The target is a bacterial EthD domain-containing protein.

Target sequence: MLKFMVVVYRRADLTPEQFRRHFEQVHGPLAKKLPGLRRYVQNYVGADSSRESPGWDAIVELYFDDRAAMEAAWESAEGAASDADLPEFADMARTTWSVVEEVGVLP

Starting antibody Fv, numbered sequentially along each chain: VH: EVQLVQSGAEVKKPGASVKVSCKASGYGYIAVVTHWVRQAPGQGLEWIGGIRLMFQKPIYRRKFQGRVTMTADTSTSTVYMELSSLRSEDTAVYYCAREDLSKVDYWGQGTLVTVSS VL: DVQVTQSPSSLSASVGDRVTITCRSSQSINDSDVFSYFSWYLHKPGKAPQLLIYEASKLQSGVPDRFSGSGSGTDFTLTISSLQPEDFATYYCMQDRKRVLTFGQGTKVEIK

Here is the predicted structure of the unmutated complex.
Amino acid sequence: MLKFMVVVYRRADLTPEQFRRHFEQVHGPLAKKLPGLRRYVQNYVGADSSRESPGWDAIVELYFDDRAAMEAAWESAEGAASDADLPEFADMARTTWSVVEEVGVLP
Amino acid sequence: EVQLVQSGAEVKKPGASVKVSCKASGYGYIAVVTHWVRQAPGQGLEWIGGIRLMFQKPIYRRKFQGRVTMTADTSTSTVYMELSSLRSEDTAVYYCAREDLSKVDYWGQGTLVTVSS
Amino acid sequence: DVQVTQSPSSLSASVGDRVTITCRSSQSINDSDVFSYFSWYLHKPGKAPQLLIYEASKLQSGVPDRFSGSGSGTDFTLTISSLQPEDFATYYCMQDRKRVLTFGQGTKVEIK
């Protein structure tokens, strides 16, 4: 199983509510159609009056069988549509991604 | 807006190597390719190759196979092109250009590489 | 390998003229392949190439509407409806097929 993560920063002209609405209601339906996608999770910064913002606005987790499956997903028509939607809510200069190595310390 | 900033001009002797860098202001789209294109004096635009940033998989024009190496450092959003066994015919302005989806619309400022004895 | 033949190699024109530049590719862009496109660029000495037309006929943001692109398959045309002083430059077509770029030889548009 391969895990791909995106650290998402909100576009400066959007409120957190506008960001969340588009990401969840417009982008989510686009991205979940990626071929070979096994799991898709959007993690938003939660309300927490006891701490300051962590700086980022969302962390996305996407799971694929392997690297070939992940590469094919991003080269697909669904991948192009998902990728093309990013500027509608994300700060394209700050938003970043990586394949990650997941280590289950407590299974 | 994505900006591509290239390393400065280079003067090299025949037989040497040159390594040009291209730093992007961010990652942008996931399925992004950085291309290298050159223009020698009096010549047209010539594609050298490209590298998919996320996959770190280069594709080289056959003419340059064996002399060119493209690498990416995702931690710094920087792509490198190294051209070895330089000859006078390699004197050119070298551009990096970024392909996002269906467009190659972001170009670096160009790096002049001069190969002379 | 894709081959792209651009014509003419140069032309002389006056401000206000209609200019047409053509390209022919050895391989069609009408395949079902993702990332198969045709584009037009303007290039002036000392500057990076500037994208004018992408996906054969779509006008890039900020480019004047006197520029237009047409064509499909293997045959493509750039038209400048009324040439302006800033349009004297070298023009390139480019086919992107599976992330491999092929430029035409260029067309130098010179003032008459």

Every structure and outcome described here comes from computational prediction, not from measurement.

## Variant 1

Heavy-chain G28N, I30R and F55W with light-chain R99S are predicted to be harmful. The variant cannot be placed reliably. In the starting design, which remains the lead, heavy-chain I30 lies against target F4, W74, L86 and W97, a hydrophobic patch that probably suits arginine poorly, although no replacement is tested alone.

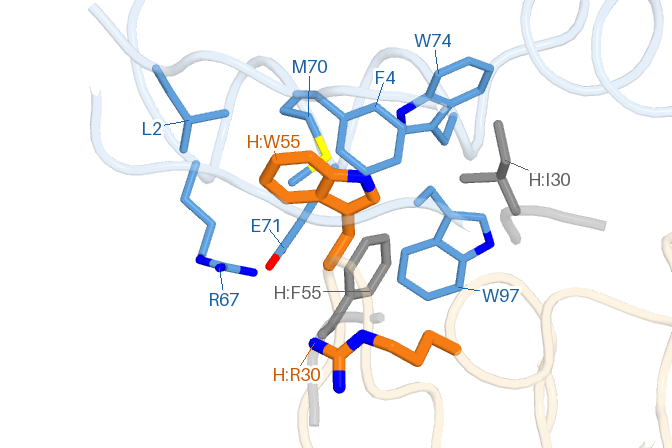
Heavy-chain F55W and I30R overlaid on the starting pose near target F4, M70 and W74, with old side chains gray, new ones orange and target residues blue. Each close-up shows one of several predicted models, with close polar atoms joined by dashes; the description keeps to bonds found in a majority of the models.

## Variant 2

Heavy-chain R52K gives a predicted gain and becomes the current lead. Lysine keeps the salt bridge to target E75 but gives up arginine's packing against it, while light-chain V34 gains contact with target S76. The smaller cation may let neighboring loops settle closer.

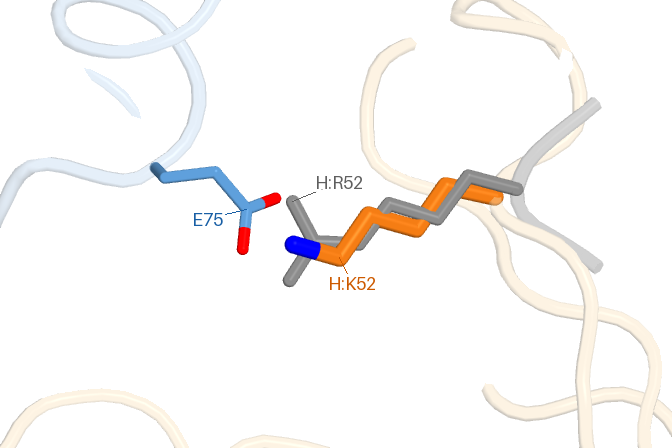
Heavy-chain R52K beside target E75.

## Variant 3

With heavy-chain A31L, T34I, M54T and D105G, predicted affinity rises, and all four are carried forward. Leucine keeps alanine's backbone hydrogen bond to target D83 and adds packing against W74, E75, A80 and D83. Heavy-chain T54 still meets target F4 and W97, while positions 34 and 105 make no lasting contact. The added packing is a plausible but unisolated cause.

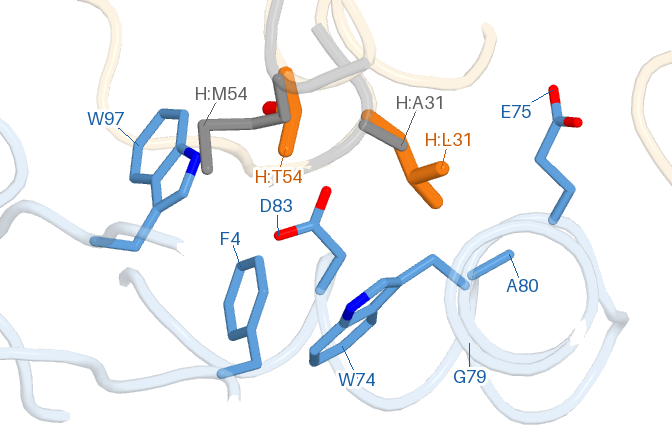
Heavy-chain A31L and M54T among target F4, W74, A80, D83 and W97.

## Variant 4

Heavy-chain K57R is predicted to be harmless but no improvement, so lysine stays. Either residue forms a salt bridge with target E71. Arginine also approaches the like charge of target R67, which may offset any benefit.

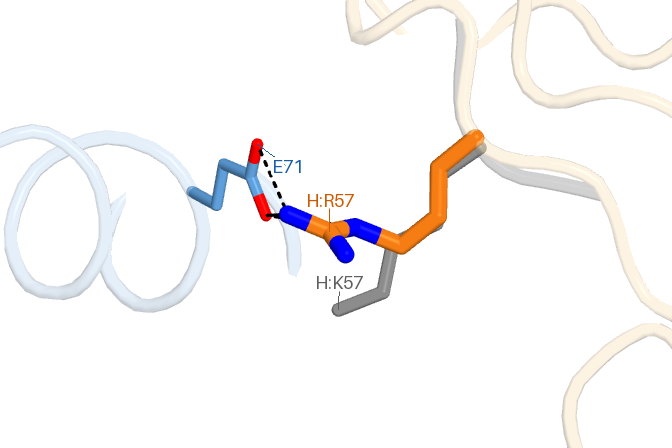
Heavy-chain K57R beside target E71.

## Variant 5

Heavy-chain Y29I and L31Q bring a large predicted loss. Isoleucine lacks tyrosine's contact with target P87. Glutamine hydrogen-bonds to the backbone of target W74 but no longer packs against E75 or A80, suggesting that a new polar bond cannot make up for the surface left uncovered.

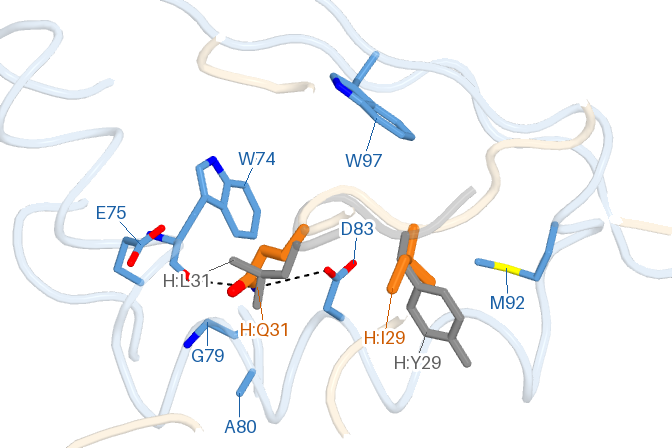
Heavy-chain L31Q and Y29I near target W74, A80, D83 and M92.

## Variant 6

Heavy-chain Y27I and L101F with light-chain D33P and F35A leave predicted affinity about level and are not kept. Heavy-chain F101 extends leucine's contact with target A84 to A80 and D83. However, light-chain A35 loses target E75, and heavy-chain G28 and Y29 lose their hold on target M92. These changes may cancel.

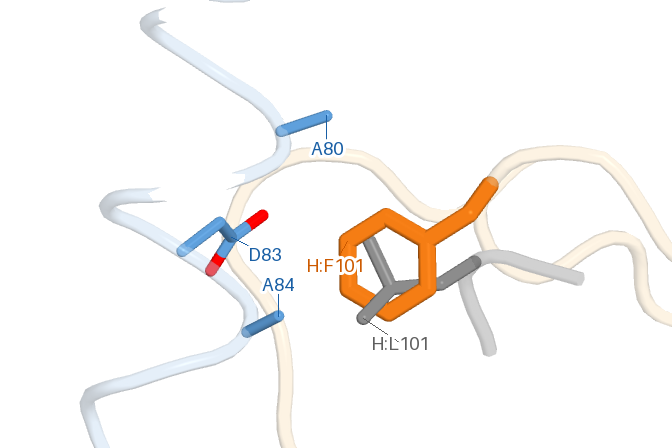
Heavy-chain L101F with target A80, D83 and A84.

## Variant 7

The variant carrying heavy-chain Y29I and K52L is expected to be a much weaker binder. No dependable binding geometry emerges. The pair removes the ring that rests on target P87 and a charge that pairs with target E75, and either could matter.

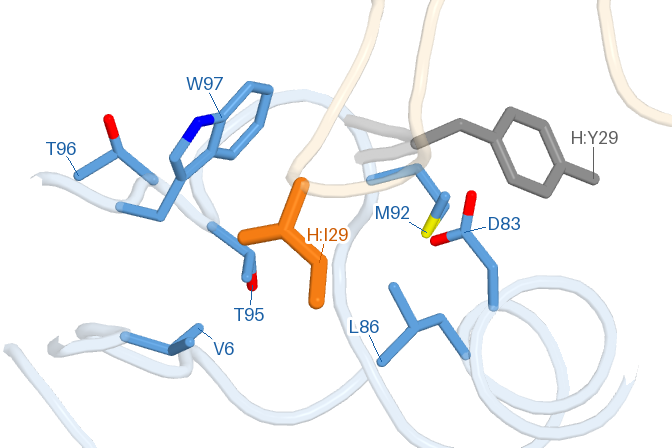
Heavy-chain Y29I overlaid on the lead's pose near target D83, L86 and M92.

## Variant 8

After heavy-chain F55Q and K57I, predicted affinity falls sharply. The variant's placement is uncertain. In the current lead, the phenylalanine covers target M70, E71, W74 and E75, and the lysine pairs with E71. Glutamine probably covers this helix less well, and isoleucine cannot form a salt bridge.

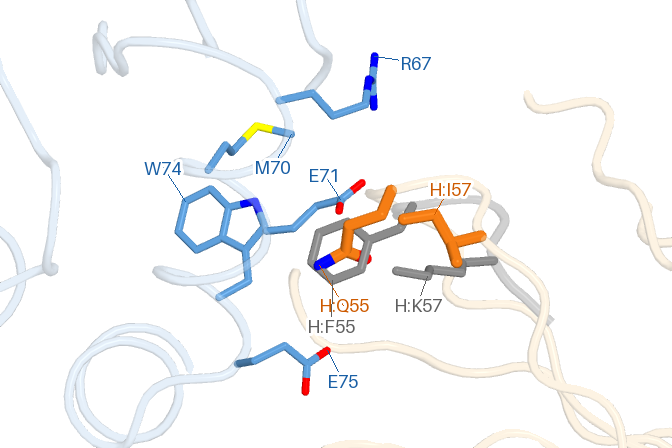
Heavy-chain F55Q and K57I with target M70, E71, W74 and E75.

## Variant 9

Heavy-chain Y27M with light-chain R99H produces a predicted loss. Methionine, like tyrosine, only grazes the target, whereas histidine reduces the salt bridge with target E75 to a hydrogen bond. Heavy-chain L31 also loses packing against target W74, A80 and D83, so the cost may spread beyond the replaced sites.

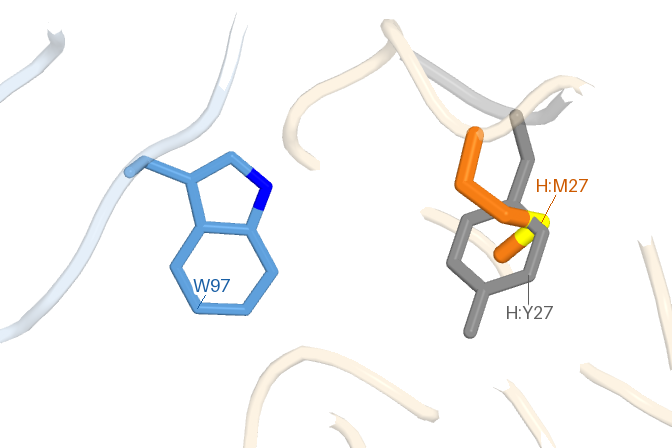
Heavy-chain Y27M beside target W97.

## Variant 10

Heavy-chain I30Y is predicted to be very harmful. Tyrosine retains isoleucine's contacts with target F4, W74 and W97 and adds packing against V6, D83 and L86, while heavy-chain L31 loses target A80. Touching more of the target need not mean fitting better, and the ring may crowd this site.

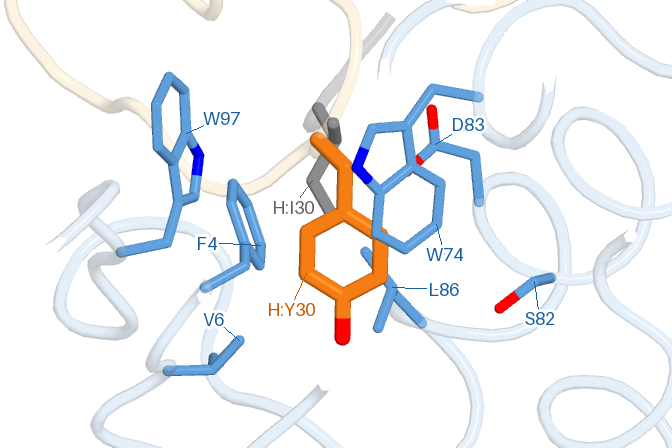
Heavy-chain I30Y among target F4, V6, W74, L86 and W97.

## Variant 11

Heavy-chain V32T and E99K yield a large predicted gain, and both enter the current lead. Neither position touches the target consistently, before or after. Light-chain F35 gains packing against target A80 and light-chain R99 against target E75, while heavy-chain G28 and K52 lose contacts. These shifts do not readily explain the result. One possibility is that the more positive binder better complements target E71, E75 and D83.

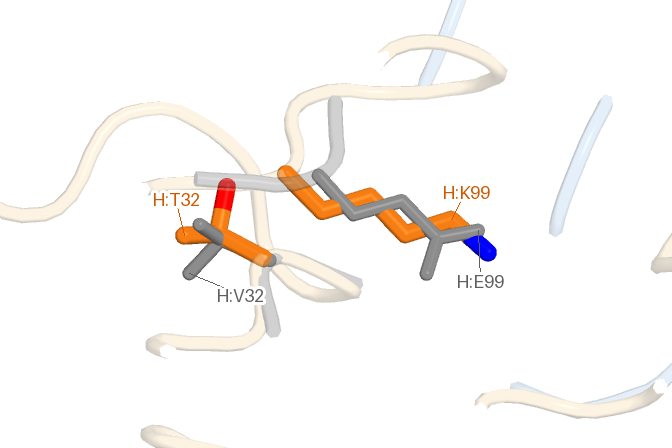
Heavy-chain V32T and E99K, with no target residue near enough to be drawn.

## Variant 12

Combining heavy-chain Y29L, I30R, F55Y and K57N causes a steep fall in predicted affinity. The complex is too uncertain to interpret directly. Arginine would again bring charge to target F4, W74 and W97, and asparagine cannot keep the salt bridge to target E71.

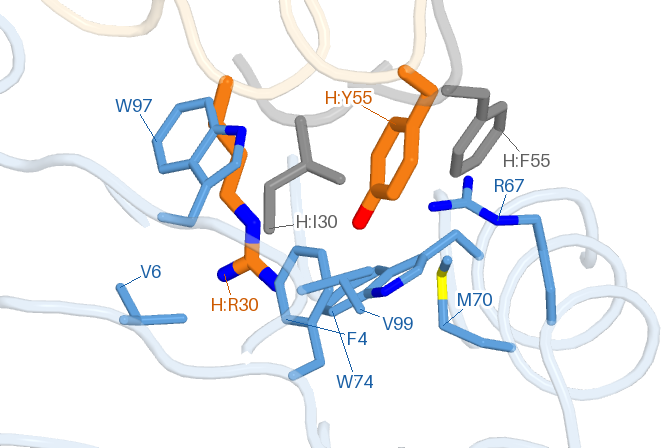
Heavy-chain I30R and F55Y overlaid on the lead's pose near target F4, M70, W74 and W97.

## Variant 13

Heavy-chain Y29R, I30N and L31N with light-chain R99L are expected to make a far weaker binder. No trustworthy pose results. Consecutive residues that cover target W74, P87, M92 and W97 become strongly polar, and a charged partner of target E75 disappears, probably undermining both packing and charge pairing.

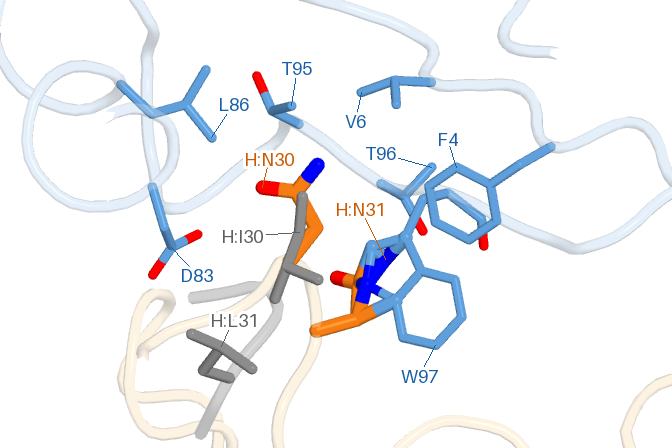
Heavy-chain I30N and L31N near target F4, D83, L86 and W97.

## Variant 14

For heavy-chain Y29I and T54I with light-chain F35T and R99N, the predicted loss is large. The binder shifts, heavy-chain I29 misses target P87, and both light-chain positions disengage from target E75. Heavy-chain I54 reaches target M70 and W74 but forfeits threonine's hydrogen bond to W97.

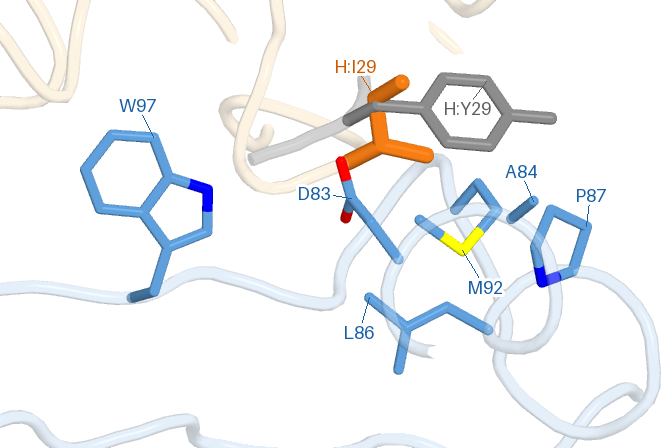
Heavy-chain Y29I with target D83, P87, M92 and W97.

## Variant 15

Heavy-chain Y29G and L31G with light-chain R97D and R99H are predicted to be strongly harmful. The backbone hydrogen bond from heavy-chain position 31 to target D83 survives, but the glycines have no side chains to continue the packing. Light-chain H99 again offers target E75 only a hydrogen bond, and light-chain position 97 stays out of contact.

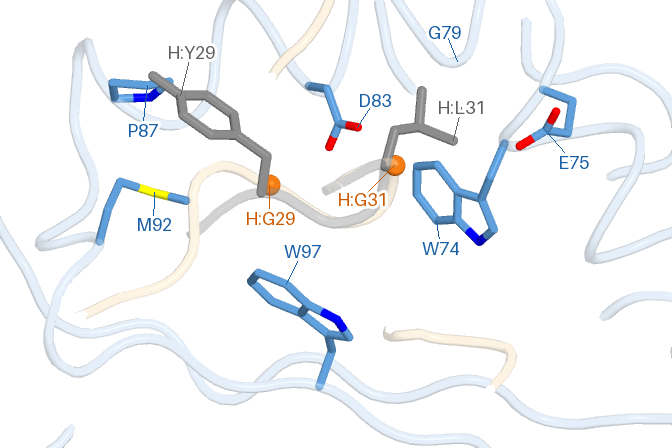
Heavy-chain L31G and Y29G near target W74, D83, P87 and M92.

## Variant 16

With heavy-chain I30L alone, predicted affinity falls greatly. Leucine meets the same target F4, W74 and W97 and keeps the backbone bond to D83, although heavy-chain L31 loses target E75. The contacts hardly explain so large an effect, which suggests that isoleucine's particular branching matters.

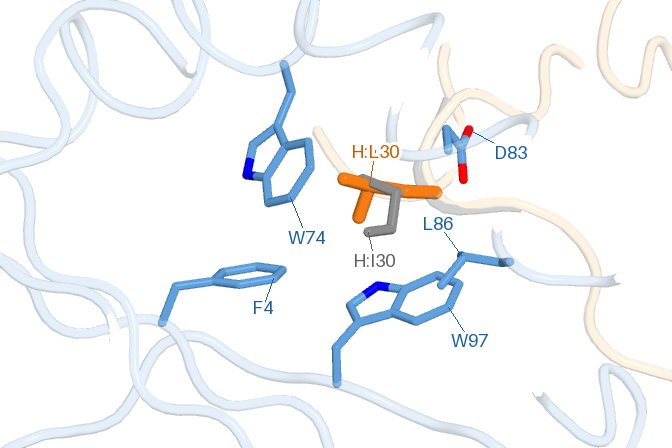
Heavy-chain I30L among target F4, W74, D83 and W97.

## Variant 17

Heavy-chain T54L, F55N and K57N with light-chain F35M give a large predicted loss. Heavy-chain L54 gains other packing but loses target F4 and the hydrogen bond to W97. Heavy-chain N55 holds only target E71, where the ring spanned the helix face, and the other two positions lose steady contact.

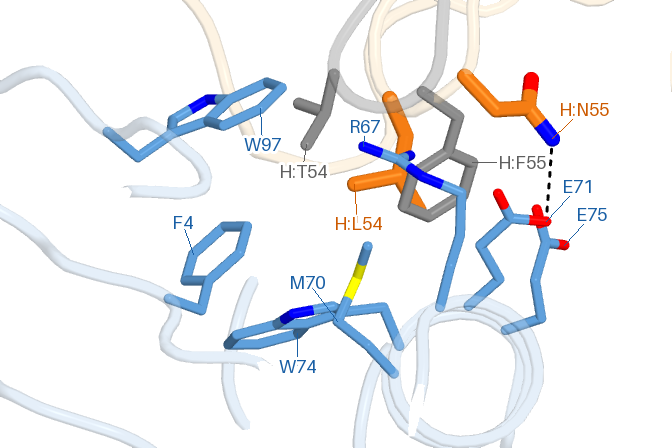
Heavy-chain T54L and F55N near target F4, M70, E71, W74 and W97.

## Variant 18

With heavy-chain G28Y, Y29F, L31V and L101V, the design is expected to bind much more weakly. Heavy-chain F29 preserves tyrosine's contacts, while Y28 and V101 add packing against target W97 and A80, respectively. Heavy-chain V31, however, loses target E75 and A80, and heavy-chain F55 also leaves E75. The shorter side chain at position 31 may contribute, but the effects cannot be separated.

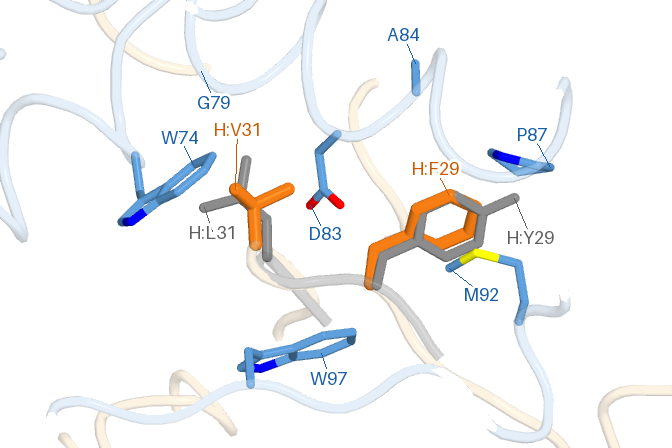
Heavy-chain Y29F and L31V with target W74, D83, P87 and M92.

## The resulting design

The best design is variant 11, which carries heavy-chain A31L, V32T, T34I, R52K, M54T, E99K and D105G. Its interface is modelled with confidence, and it is expected to be a much stronger binder than the starting Fv.

Final sequence: VH: EVQLVQSGAEVKKPGASVKVSCKASGYGYILTVIHWVRQAPGQGLEWIGGIKLTFQKPIYRRKFQGRVTMTADTSTSTVYMELSSLRSEDTAVYYCARKDLSKVGYWGQGTLVTVSS VL: DVQVTQSPSSLSASVGDRVTITCRSSQSINDSDVFSYFSWYLHKPGKAPQLLIYEASKLQSGVPDRFSGSGSGTDFTLTISSLQPEDFATYYCMQDRKRVLTFGQGTKVEIK

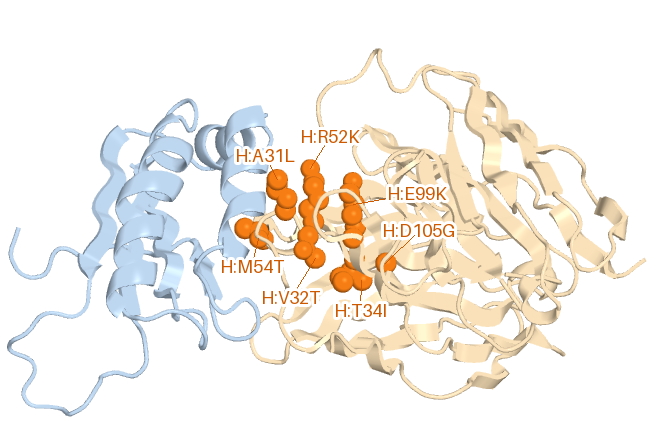
The final complex, with the target pale blue, the binder pale orange and side chains that differ from the start as orange spheres.

The predictions favor a closely fitted hydrophobic segment at heavy-chain positions 29 to 31, held to target D83 by backbone hydrogen bonds. The clearest preference is for isoleucine at 30, against target F4, W74 and W97, where leucine and tyrosine each bring a large predicted loss. Combined replacements also support tyrosine at heavy-chain 29, leucine at 31, a small hydrogen-bonding threonine at 54 and phenylalanine at 55.

Around this core, they favor positive charge: lysine at heavy-chain 52 and arginine at light-chain 99 for target E75, and lysine or arginine at heavy-chain 57 for target E71. Heavy-chain T32 and K99 are predicted to help as a pair without steady target contact. The predictions argue against reshaping heavy-chain I30, putting strongly polar residues or glycine into its segment, and removing the cations that face the target's glutamates.